# Nanobody mutations against a Citromicrobium RelE/ParE family toxin

The target was a type II toxin-antitoxin system RelE/ParE family toxin from Citromicrobium.

Target sequence: MTDLVISEAARADLREIVDYIARDNPERAETFLDELLARITAVAEHPQAYPVRTDWPVPVRAAVHRRYLIVFREQEQRVEIARVLHSARDIPAILRDQ

Starting nanobody, numbered sequentially along the chain: EVQLVESGGGLVQAGGSLRLSCAASGFTISNDFVTWYRQAPGKEREWVAAINGGGRTSYADSVKGRFTISRDNSKNTVYLQMNSLKPEDTAVYYCNVMHPVTETRYKLYWGQGTQVTVSS

Predicted structure:
Amino acid sequence: MTDLVISEAARADLREIVDYIARDNPERAETFLDELLARITAVAEHPQAYPVRTDWPVPVRAAVHRRYLIVFREQEQRVEIARVLHSARDIPAILRDQ
Amino acid sequence: EVQLVESGGGLVQAGGSLRLSCAASGFTISNDFVTWYRQAPGKEREWVAAINGGGRTSYADSVKGRFTISRDNSKNTVYLQMNSLKPEDTAVYYCNVMHPVTETRYKLYWGQGTQVTVSS
């Protein structure tokens, strides 16, 4: 049993992604959300498989799903999803502004 | 105490069917995101199917049209009906529940898995 936190920022990110896809394909937006949630679940089970990024301004890990990065941290048997961001974005700049 | 128990696995010939069950005890899964995964020897665990609290279902491309996920809240159980089974479906099947505690916090529960073996 794993404690999972999906932060308010990550929840907003997920909603934005779903809304973006839904403009052209509402059914795909829903199934993509399910894919992302399933990926988050798998990440939370084995967070150590994703090394801490030393090239970013904060000590976080990232997992890839399609063109998105699931940005997370692991502490004391808890996994926190910090952000879910399109990989083309300036991730270091976004993480710095937090 | 909290448990998820998968059952219904076994040995079946190609083209056959099996129904897997994921039964929860110690908590209610009626509104939870429930996912089936599978893991074949030497391979990564892969997503198979999901059902959300509203009953919306999603499937991996490899099983779409052959597998059906469903929920029976009166039995606190989620099912995976597997039809037209292929040897490639051979794996240990795991049930996961993403159980909400707060708006942002979840407990993730996994069962022990049930073996499905499809012979040619």
């Amino acid at each position: 049993m794993t404690d999972l936190v999906i932060s308010e920022a990550a929840r907003a990110d997920l909603r934005e992604i779903v809304d973006y896809i839904a403009r052209d394909n509402p059914e795909r937006a829903e199934t993509f959300l399910d894919e992302l949630l399933a990926r988050i679940t798998a990440v939370a089970e084995h967070p150590q498989a994703y090394p801490v990024r030393t090239d970013w301004p904060v000590p976080v890990r990232a997992a890839v799903h399609r063109r998105y990065l699931i940005v997370f941290r692991e502490q004391e048997q808890r996994v926190e999803i910090a952000r879910v961001l399109h990989s083309a974005r300036d991730i270091p700049a976004i993480l710095r502004d937090q | 105490e909290v448990q998820l128990v998968e059952s219904g696995g076994g040995l079946v010939q190609a083209g056959g069917s099996l129904r897997l069950s994921c039964a929860a005890s110690g908590f209610t899964i009626s509104n939870d995101f429930v996912t089936w995964y599978r893991q074949a020897p030497g391979k990564e665990r892969e997503w198979v199917a999901a059902i959300n609290g509203g009953g919306r279902t999603s499937y991996a491309d490899s099983v779409k049209g052959r597998f059906t996920i469903s929920r029976d809240n009166s039995k606190n159980t989620v099912y995976l009906q597997m039809n037209s089974l292929k040897p490639e479906d051979t794996a240990v099947y795991y049930c996961n529940v993403m159980h909400p505690v707060t708006e942002t916090r979840y407990k993730l529960y996994w069962g022990q898995g049930t073996q499905v073996t499809v012979s040619s």

All structures and binding effects were computed rather than measured, and they may be mistaken.

## Round 1: Y106→H + L108→D

With Y106→H + L108→D applied, predicted binding was greatly reduced. These CDR3 residues had formed backbone hydrogen bonds with the target's N-terminal strand, Y106 lying against target L4 and I6, and L108 against T2, L4 and T41. The variant could not be placed reliably, possibly because polar side chains suited this largely nonpolar patch poorly. The starting design remained the incumbent.

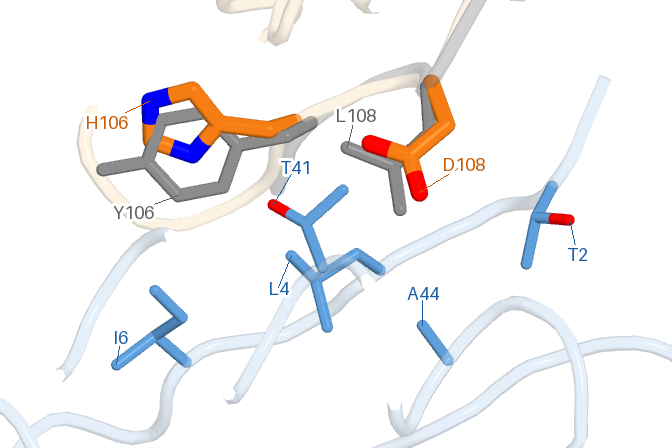
Y106→H + L108→D laid onto the earlier pose near target T2, L4, I6 and T41, with old side chains gray, new ones orange and target residues blue. These views use one predicted model apiece and draw its polar contacts as dashes; some don't hold up in repeat predictions, and the text doesn't count them.

## Round 2: R105→K + K107→S

R105→K + K107→S gave a large predicted affinity loss and was dropped. In CDR3, K105 met target V5 and avoided the arginine's closeness to the like-charged target R78. S107 still touched target M1 but gave up the lysine's contact and salt bridge with D3, a possible cost.

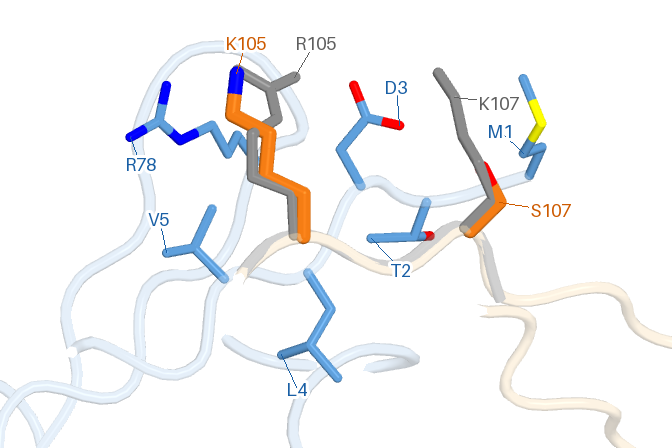
R105→K + K107→S beside target M1, D3, V5 and R78.

## Round 3: N96→I + Y109→I

The model estimated that N96→I + Y109→I left binding about unchanged, so the incumbent stayed. Both CDR3 isoleucines only grazed their former target partners, T41 and M1, and binder W110 lost its hydrogen bond to target E45. New contacts from binder V2, Y37 and M98 may have compensated.

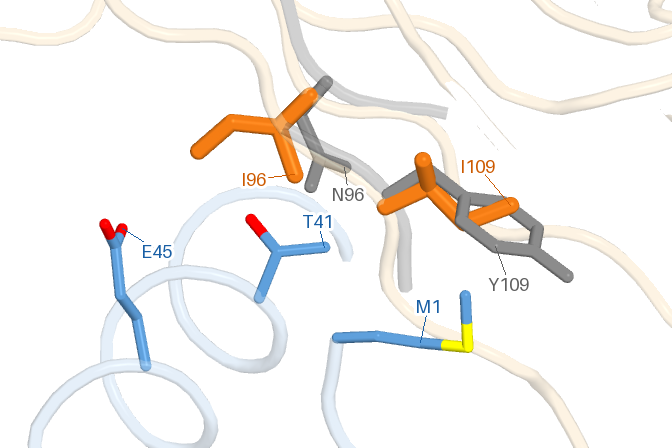
N96→I + Y109→I near target M1, T41 and E45.

## Round 4: F33→V + R105→K

The F33→V + R105→K variant's engagement with the target likely faded sharply, and it was discarded. In CDR1, F33 had rested on the target helix at D34 and L37, which valine seemed too short to reach. K105 stayed near target R78, leaving the like charges unresolved.

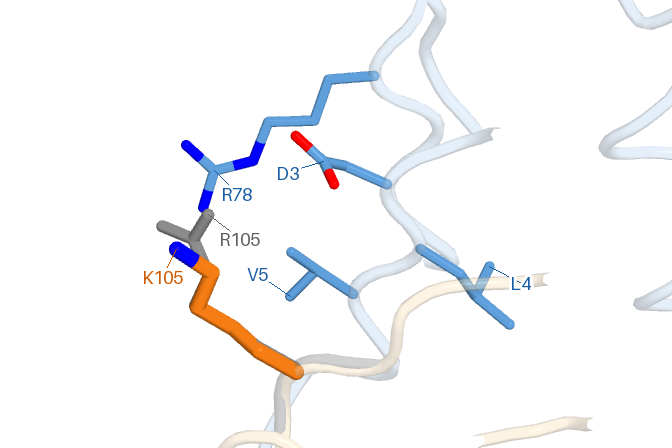
R105→K beside target D3, V5 and R78.

## Round 5: S58→I

After S58→I, the binder showed a predicted gain in affinity and became the incumbent. The CDR2 serine had hydrogen-bonded to target D34, whereas isoleucine lay across T31, D34 and E35. Binder Y37 also reached target A42. Broader coverage of the helix apparently outweighed the hydrogen bond, since even acidic residues offer carbon atoms to rest against.

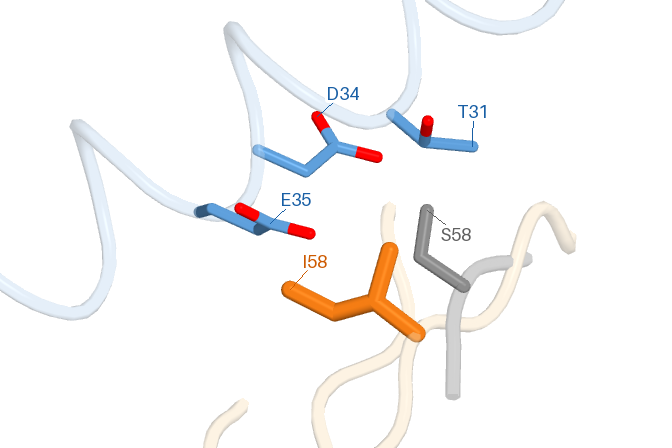
S58→I against target T31, D34 and E35.

## Round 6: I58→V + N96→P + L108→F

I58→V + N96→P + L108→F was predicted to underperform the incumbent by far and was dropped. V58 and P96 kept their predecessors' partners. F108 retained the backbone bond to target T2, but its ring shifted from T2 and L4 toward A44, while binder W110 lost target T41 and E45. The ring may have been too bulky, although proline could also have strained the binder's strand.

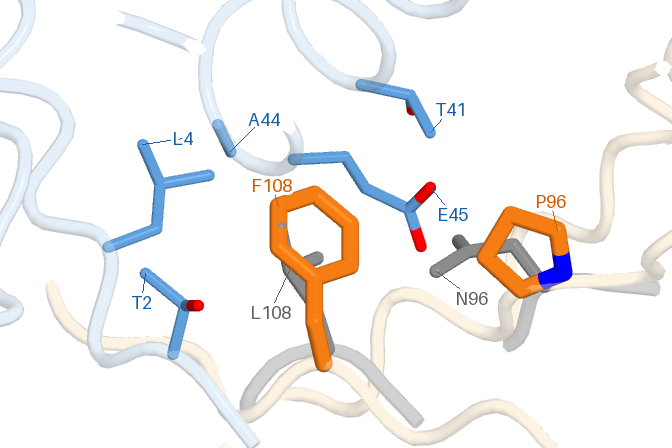
N96→P + L108→F near target T2, L4, T41, A44 and E45.

## Round 7: F33→L

With F33→L applied, binding was presumably maintained, and F33 stayed. Leucine touched only target L37, where the ring had also covered D34 and A38, and binder R56 lost its salt bridge to target E30. Gains elsewhere, including a hydrogen bond from binder N52 to target D34, may have balanced this.

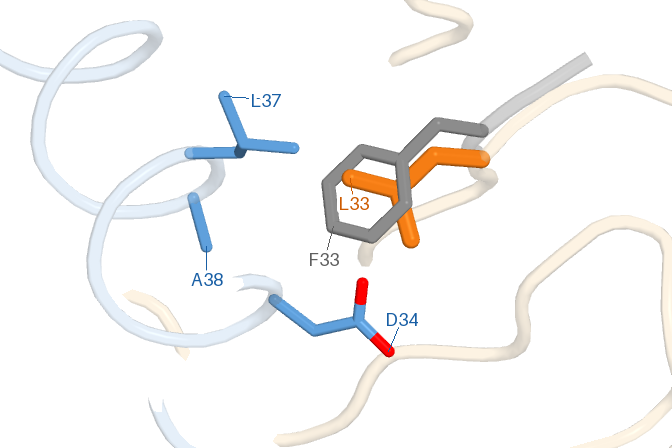
F33→L beside target D34, L37 and A38.

## Round 8: I58→R + Y106→F + L108→Y

I58→R + Y106→F + L108→Y produced a steep predicted affinity loss and was rejected. No dependable arrangement of the complex emerged, so contacts could not explain the result. Arginine replaced the helix-covering isoleucine, and tyrosine put another ring beside target L4 and T41; either might have fitted badly.

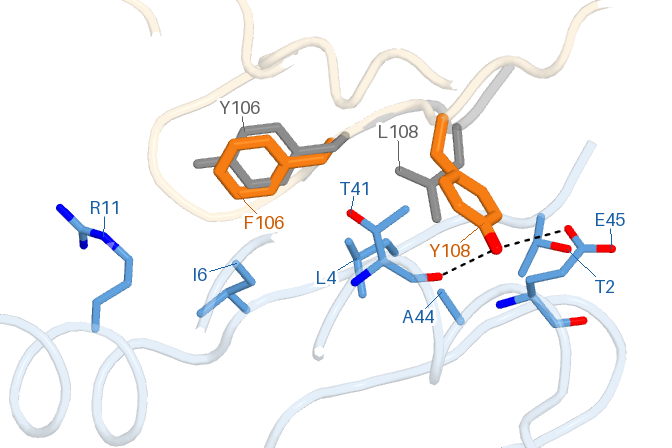
Y106→F + L108→Y near target T2, L4, I6 and T41.

## Round 9: T104→I + R105→K + L108→H

The model estimated that T104→I + R105→K + L108→H greatly diminished binding, and the incumbent stood. In CDR3, I104 kept its backbone bond to target I6 but traded E8 for R11. K105 touched target D3 and V5, still near R78. H108 lost the backbone bond to target T2, suggesting that the strand pairing had frayed.

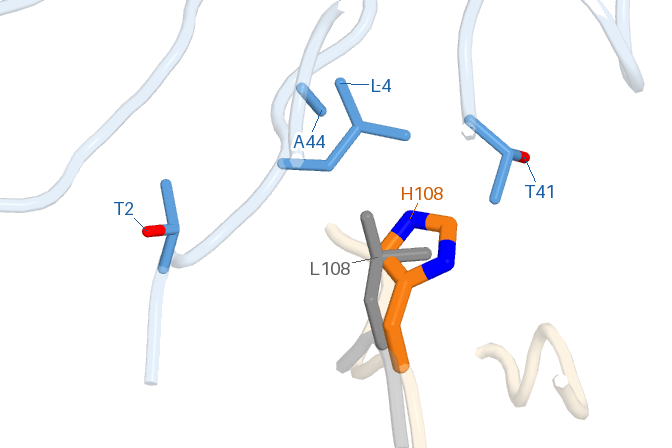
L108→H among target T2, L4, T41 and A44.

## Round 10: T104→S + K107→L

The T104→S + K107→L variant's engagement likely intensified, making it the incumbent. S104 kept the backbone bond to target I6 and let go of E8. L107 lay against target M1 and D3, while binder R105 took over the salt bridge to D3. This exchange plausibly added nonpolar contact while keeping the acid paired, though neither mutation was tested alone.

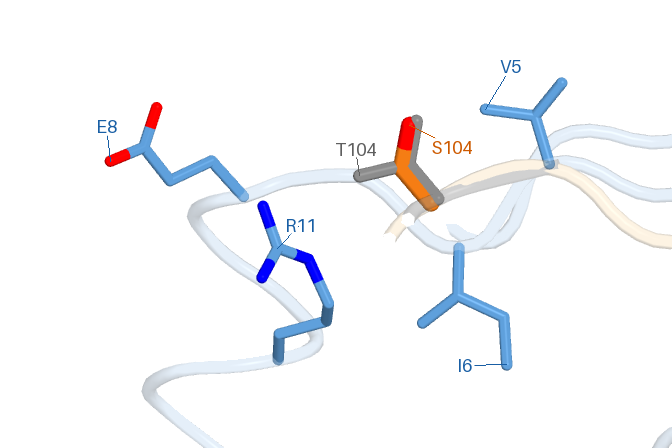
T104→S beside target V5, I6, E8 and R11.

## Round 11: T57→F + N96→V

After T57→F + N96→V, the binder showed a predicted loss in affinity and was set aside. CDR2's T57 had only brushed target T31, and phenylalanine found no lasting partner. V96 loosened its contact with target T41, and binder W110 moved from target T41 and E45 to M1 and T2, perhaps a poorer position.

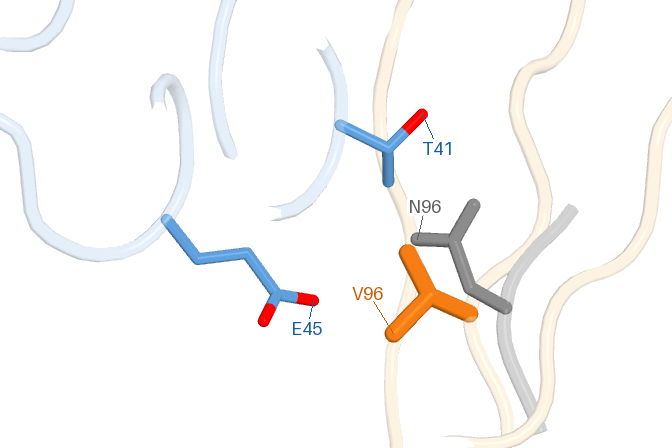
N96→V near target T41 and E45.

## Round 12: H99→Y + Y106→F

H99→Y + Y106→F performed like the incumbent in the predictions and was not kept. Neither residue at CDR3 position 99 held the target. F106 preserved the tyrosine's contacts with target L4 and I6, suggesting the hydroxyl was dispensable. Framework E44 gained a salt bridge to target R39 and a hydrogen bond to Y50, without evident net benefit.

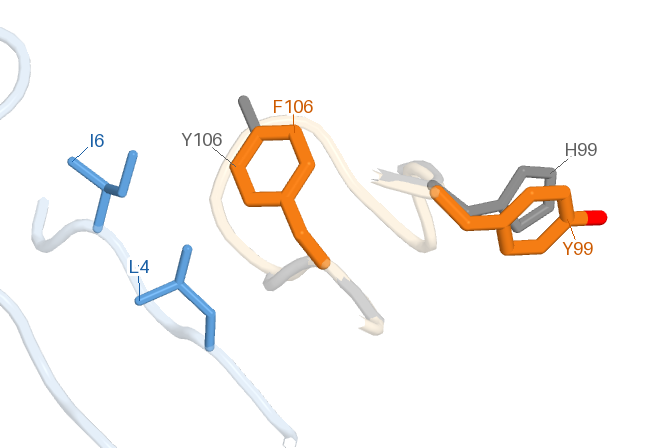
H99→Y + Y106→F with target L4 and I6.

## Round 13: F33→M + T57→I + Y106→F

With F33→M + T57→I + Y106→F applied, binding was presumably enhanced, and this became the incumbent. Flexible M33 covered target D34, L37 and A38 as the ring had, I57 only skimmed T31, and F106 held L4 and I6. Binder S104 gained a hydrogen bond to the target I6 backbone. Binder E44 again reached target R39 and Y50, as it had without benefit in round 12. The contacts did not single out a responsible mutation.

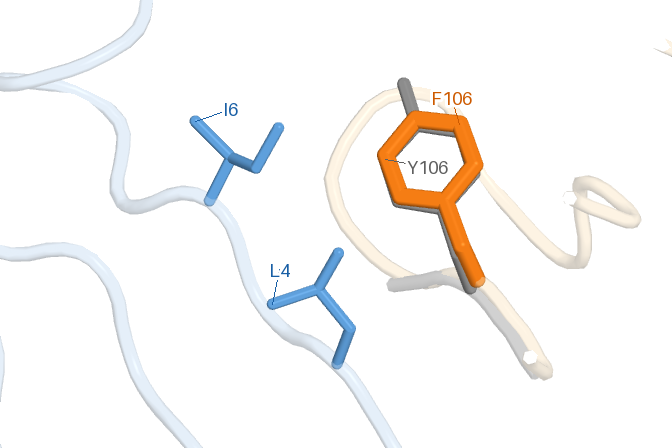
Y106→F against target L4 and I6.

## Round 14: R56→I + R105→G + L108→M

R56→I + R105→G + L108→M gave a predicted affinity loss and was dropped. In CDR2, I56 still touched target E30 but could not replace the arginine's salt bridges to E30 and D34. G105 forfeited the bridge to target D3, M108 lost the backbone bond to T2, and binder L107 left M1 and D3. Both the helix and strand contacts probably suffered.

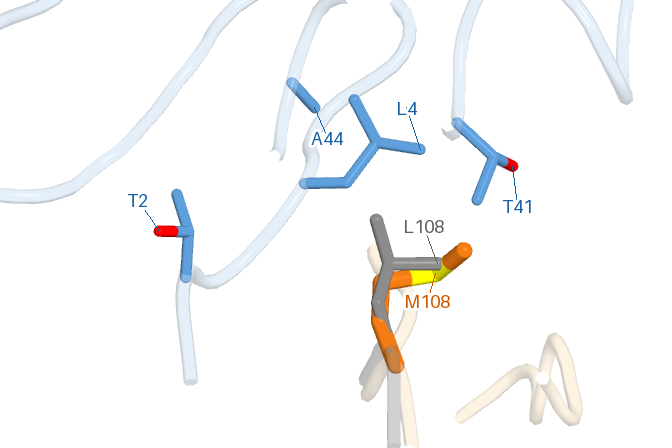
L108→M among target T2, L4, T41 and A44.

## Round 15: T35→L + N52→H + N96→Y

The model estimated that T35→L + N52→H + N96→Y diminished binding, so the incumbent stayed. Each larger side chain added contact: L35 in CDR1 settled on target A38, H52 in CDR2 hydrogen-bonded to D34, and Y96 to E45. However, binder M33 lost target D34 and A38, suggesting that the added bulk displaced an existing fit.

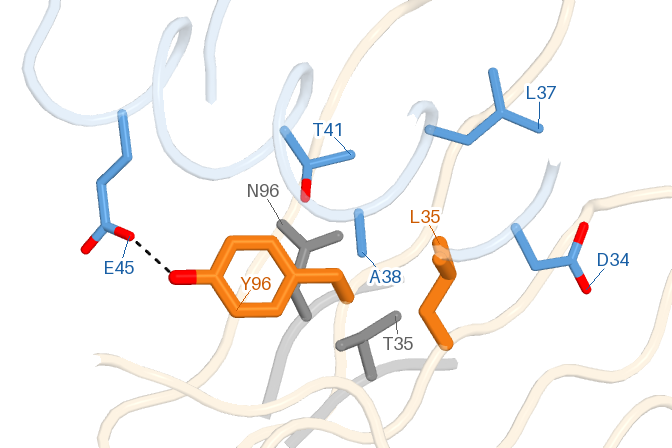
T35→L + N96→Y along target D34, A38, T41 and E45.

## Round 16: S104→F + L108→I

The S104→F + L108→I variant's engagement likely faded sharply, and it was rejected. F104 spread over target S7, E8 and R11 but lacked the serine's side-chain hydrogen bonds to I6 and R11. I108 kept the leucine's contacts, although binder N96 lost target T41. A ring at this polar site was a plausible cause, but was not isolated.

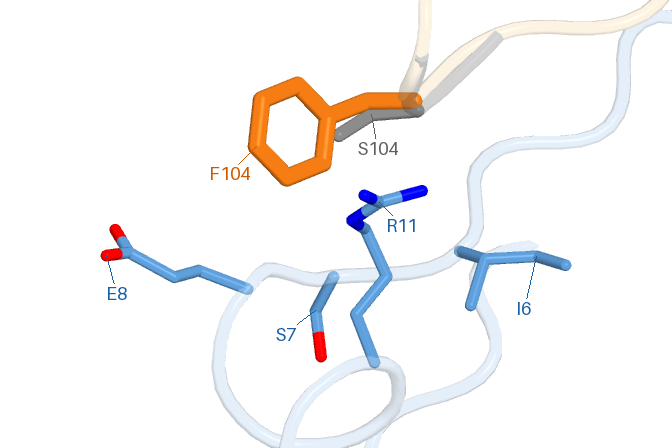
S104→F beside target I6, S7, E8 and R11.

## Round 17: S104→T + F106→I

After S104→T + F106→I, the binder showed a predicted loss in affinity, and the incumbent stayed. T104 retained only its backbone bond to target I6, and binder E103 exchanged its salt bridge to target R11 for a backbone hydrogen bond. I106 still met target L4 and I6, though perhaps less fully than a ring.

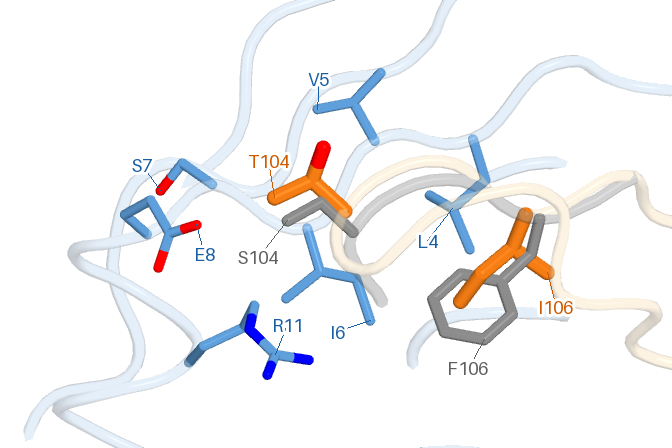
S104→T + F106→I along target L4, I6, E8 and R11.

## Final design

The best design came from round 13 and carried F33→M + T57→I + S58→I + T104→S + Y106→F + K107→L. Its predicted binding was far better than the starting design's, and its interface was modelled with confidence.

Final sequence: EVQLVESGGGLVQAGGSLRLSCAASGFTISNDMVTWYRQAPGKEREWVAAINGGGRIIYADSVKGRFTISRDNSKNTVYLQMNSLKPEDTAVYYCNVMHPVTESRFLLYWGQGTQVTVSS

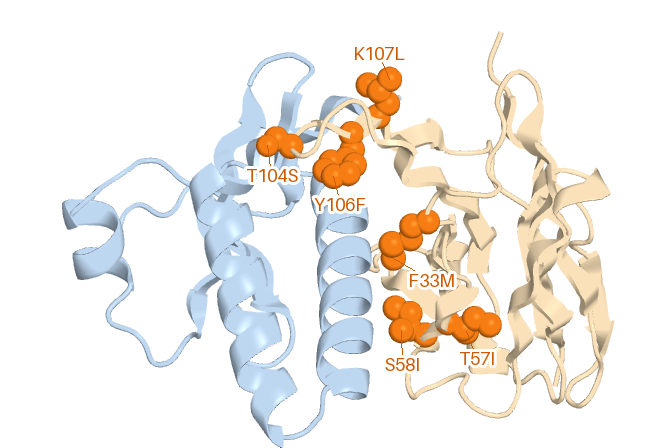
The final complex, with the target pale blue, the binder pale orange and side chains that differ from the start as orange spheres.

## What the target wants from a binder

The predictions favored a CDR3 paired with the target's N-terminal strand, with the backbones of binder positions 104, 106 and 108 bonded to target I6, L4 and T2. The preferred side chains were a small hydrogen-bonding serine at 104, an aromatic ring at 106 and leucine at 107 and 108, with binder R105 and E103 pairing with target D3 and R11.

Along the target helix, they favored isoleucine at binder position 58, the only gain traced to a single mutation, and a sizeable hydrophobic residue at 33. The best design also retained R56 against target E30 and D34, and framework Y37, W47 and W110 along target E35 to E45.

The predictions argued against replacing binder L108 or R105, shortening position 33 to valine, placing large hydrophobic residues at 104, and crowding positions 35, 52 and 96 together. These cautions came from combined mutations, so their individual costs remained uncertain.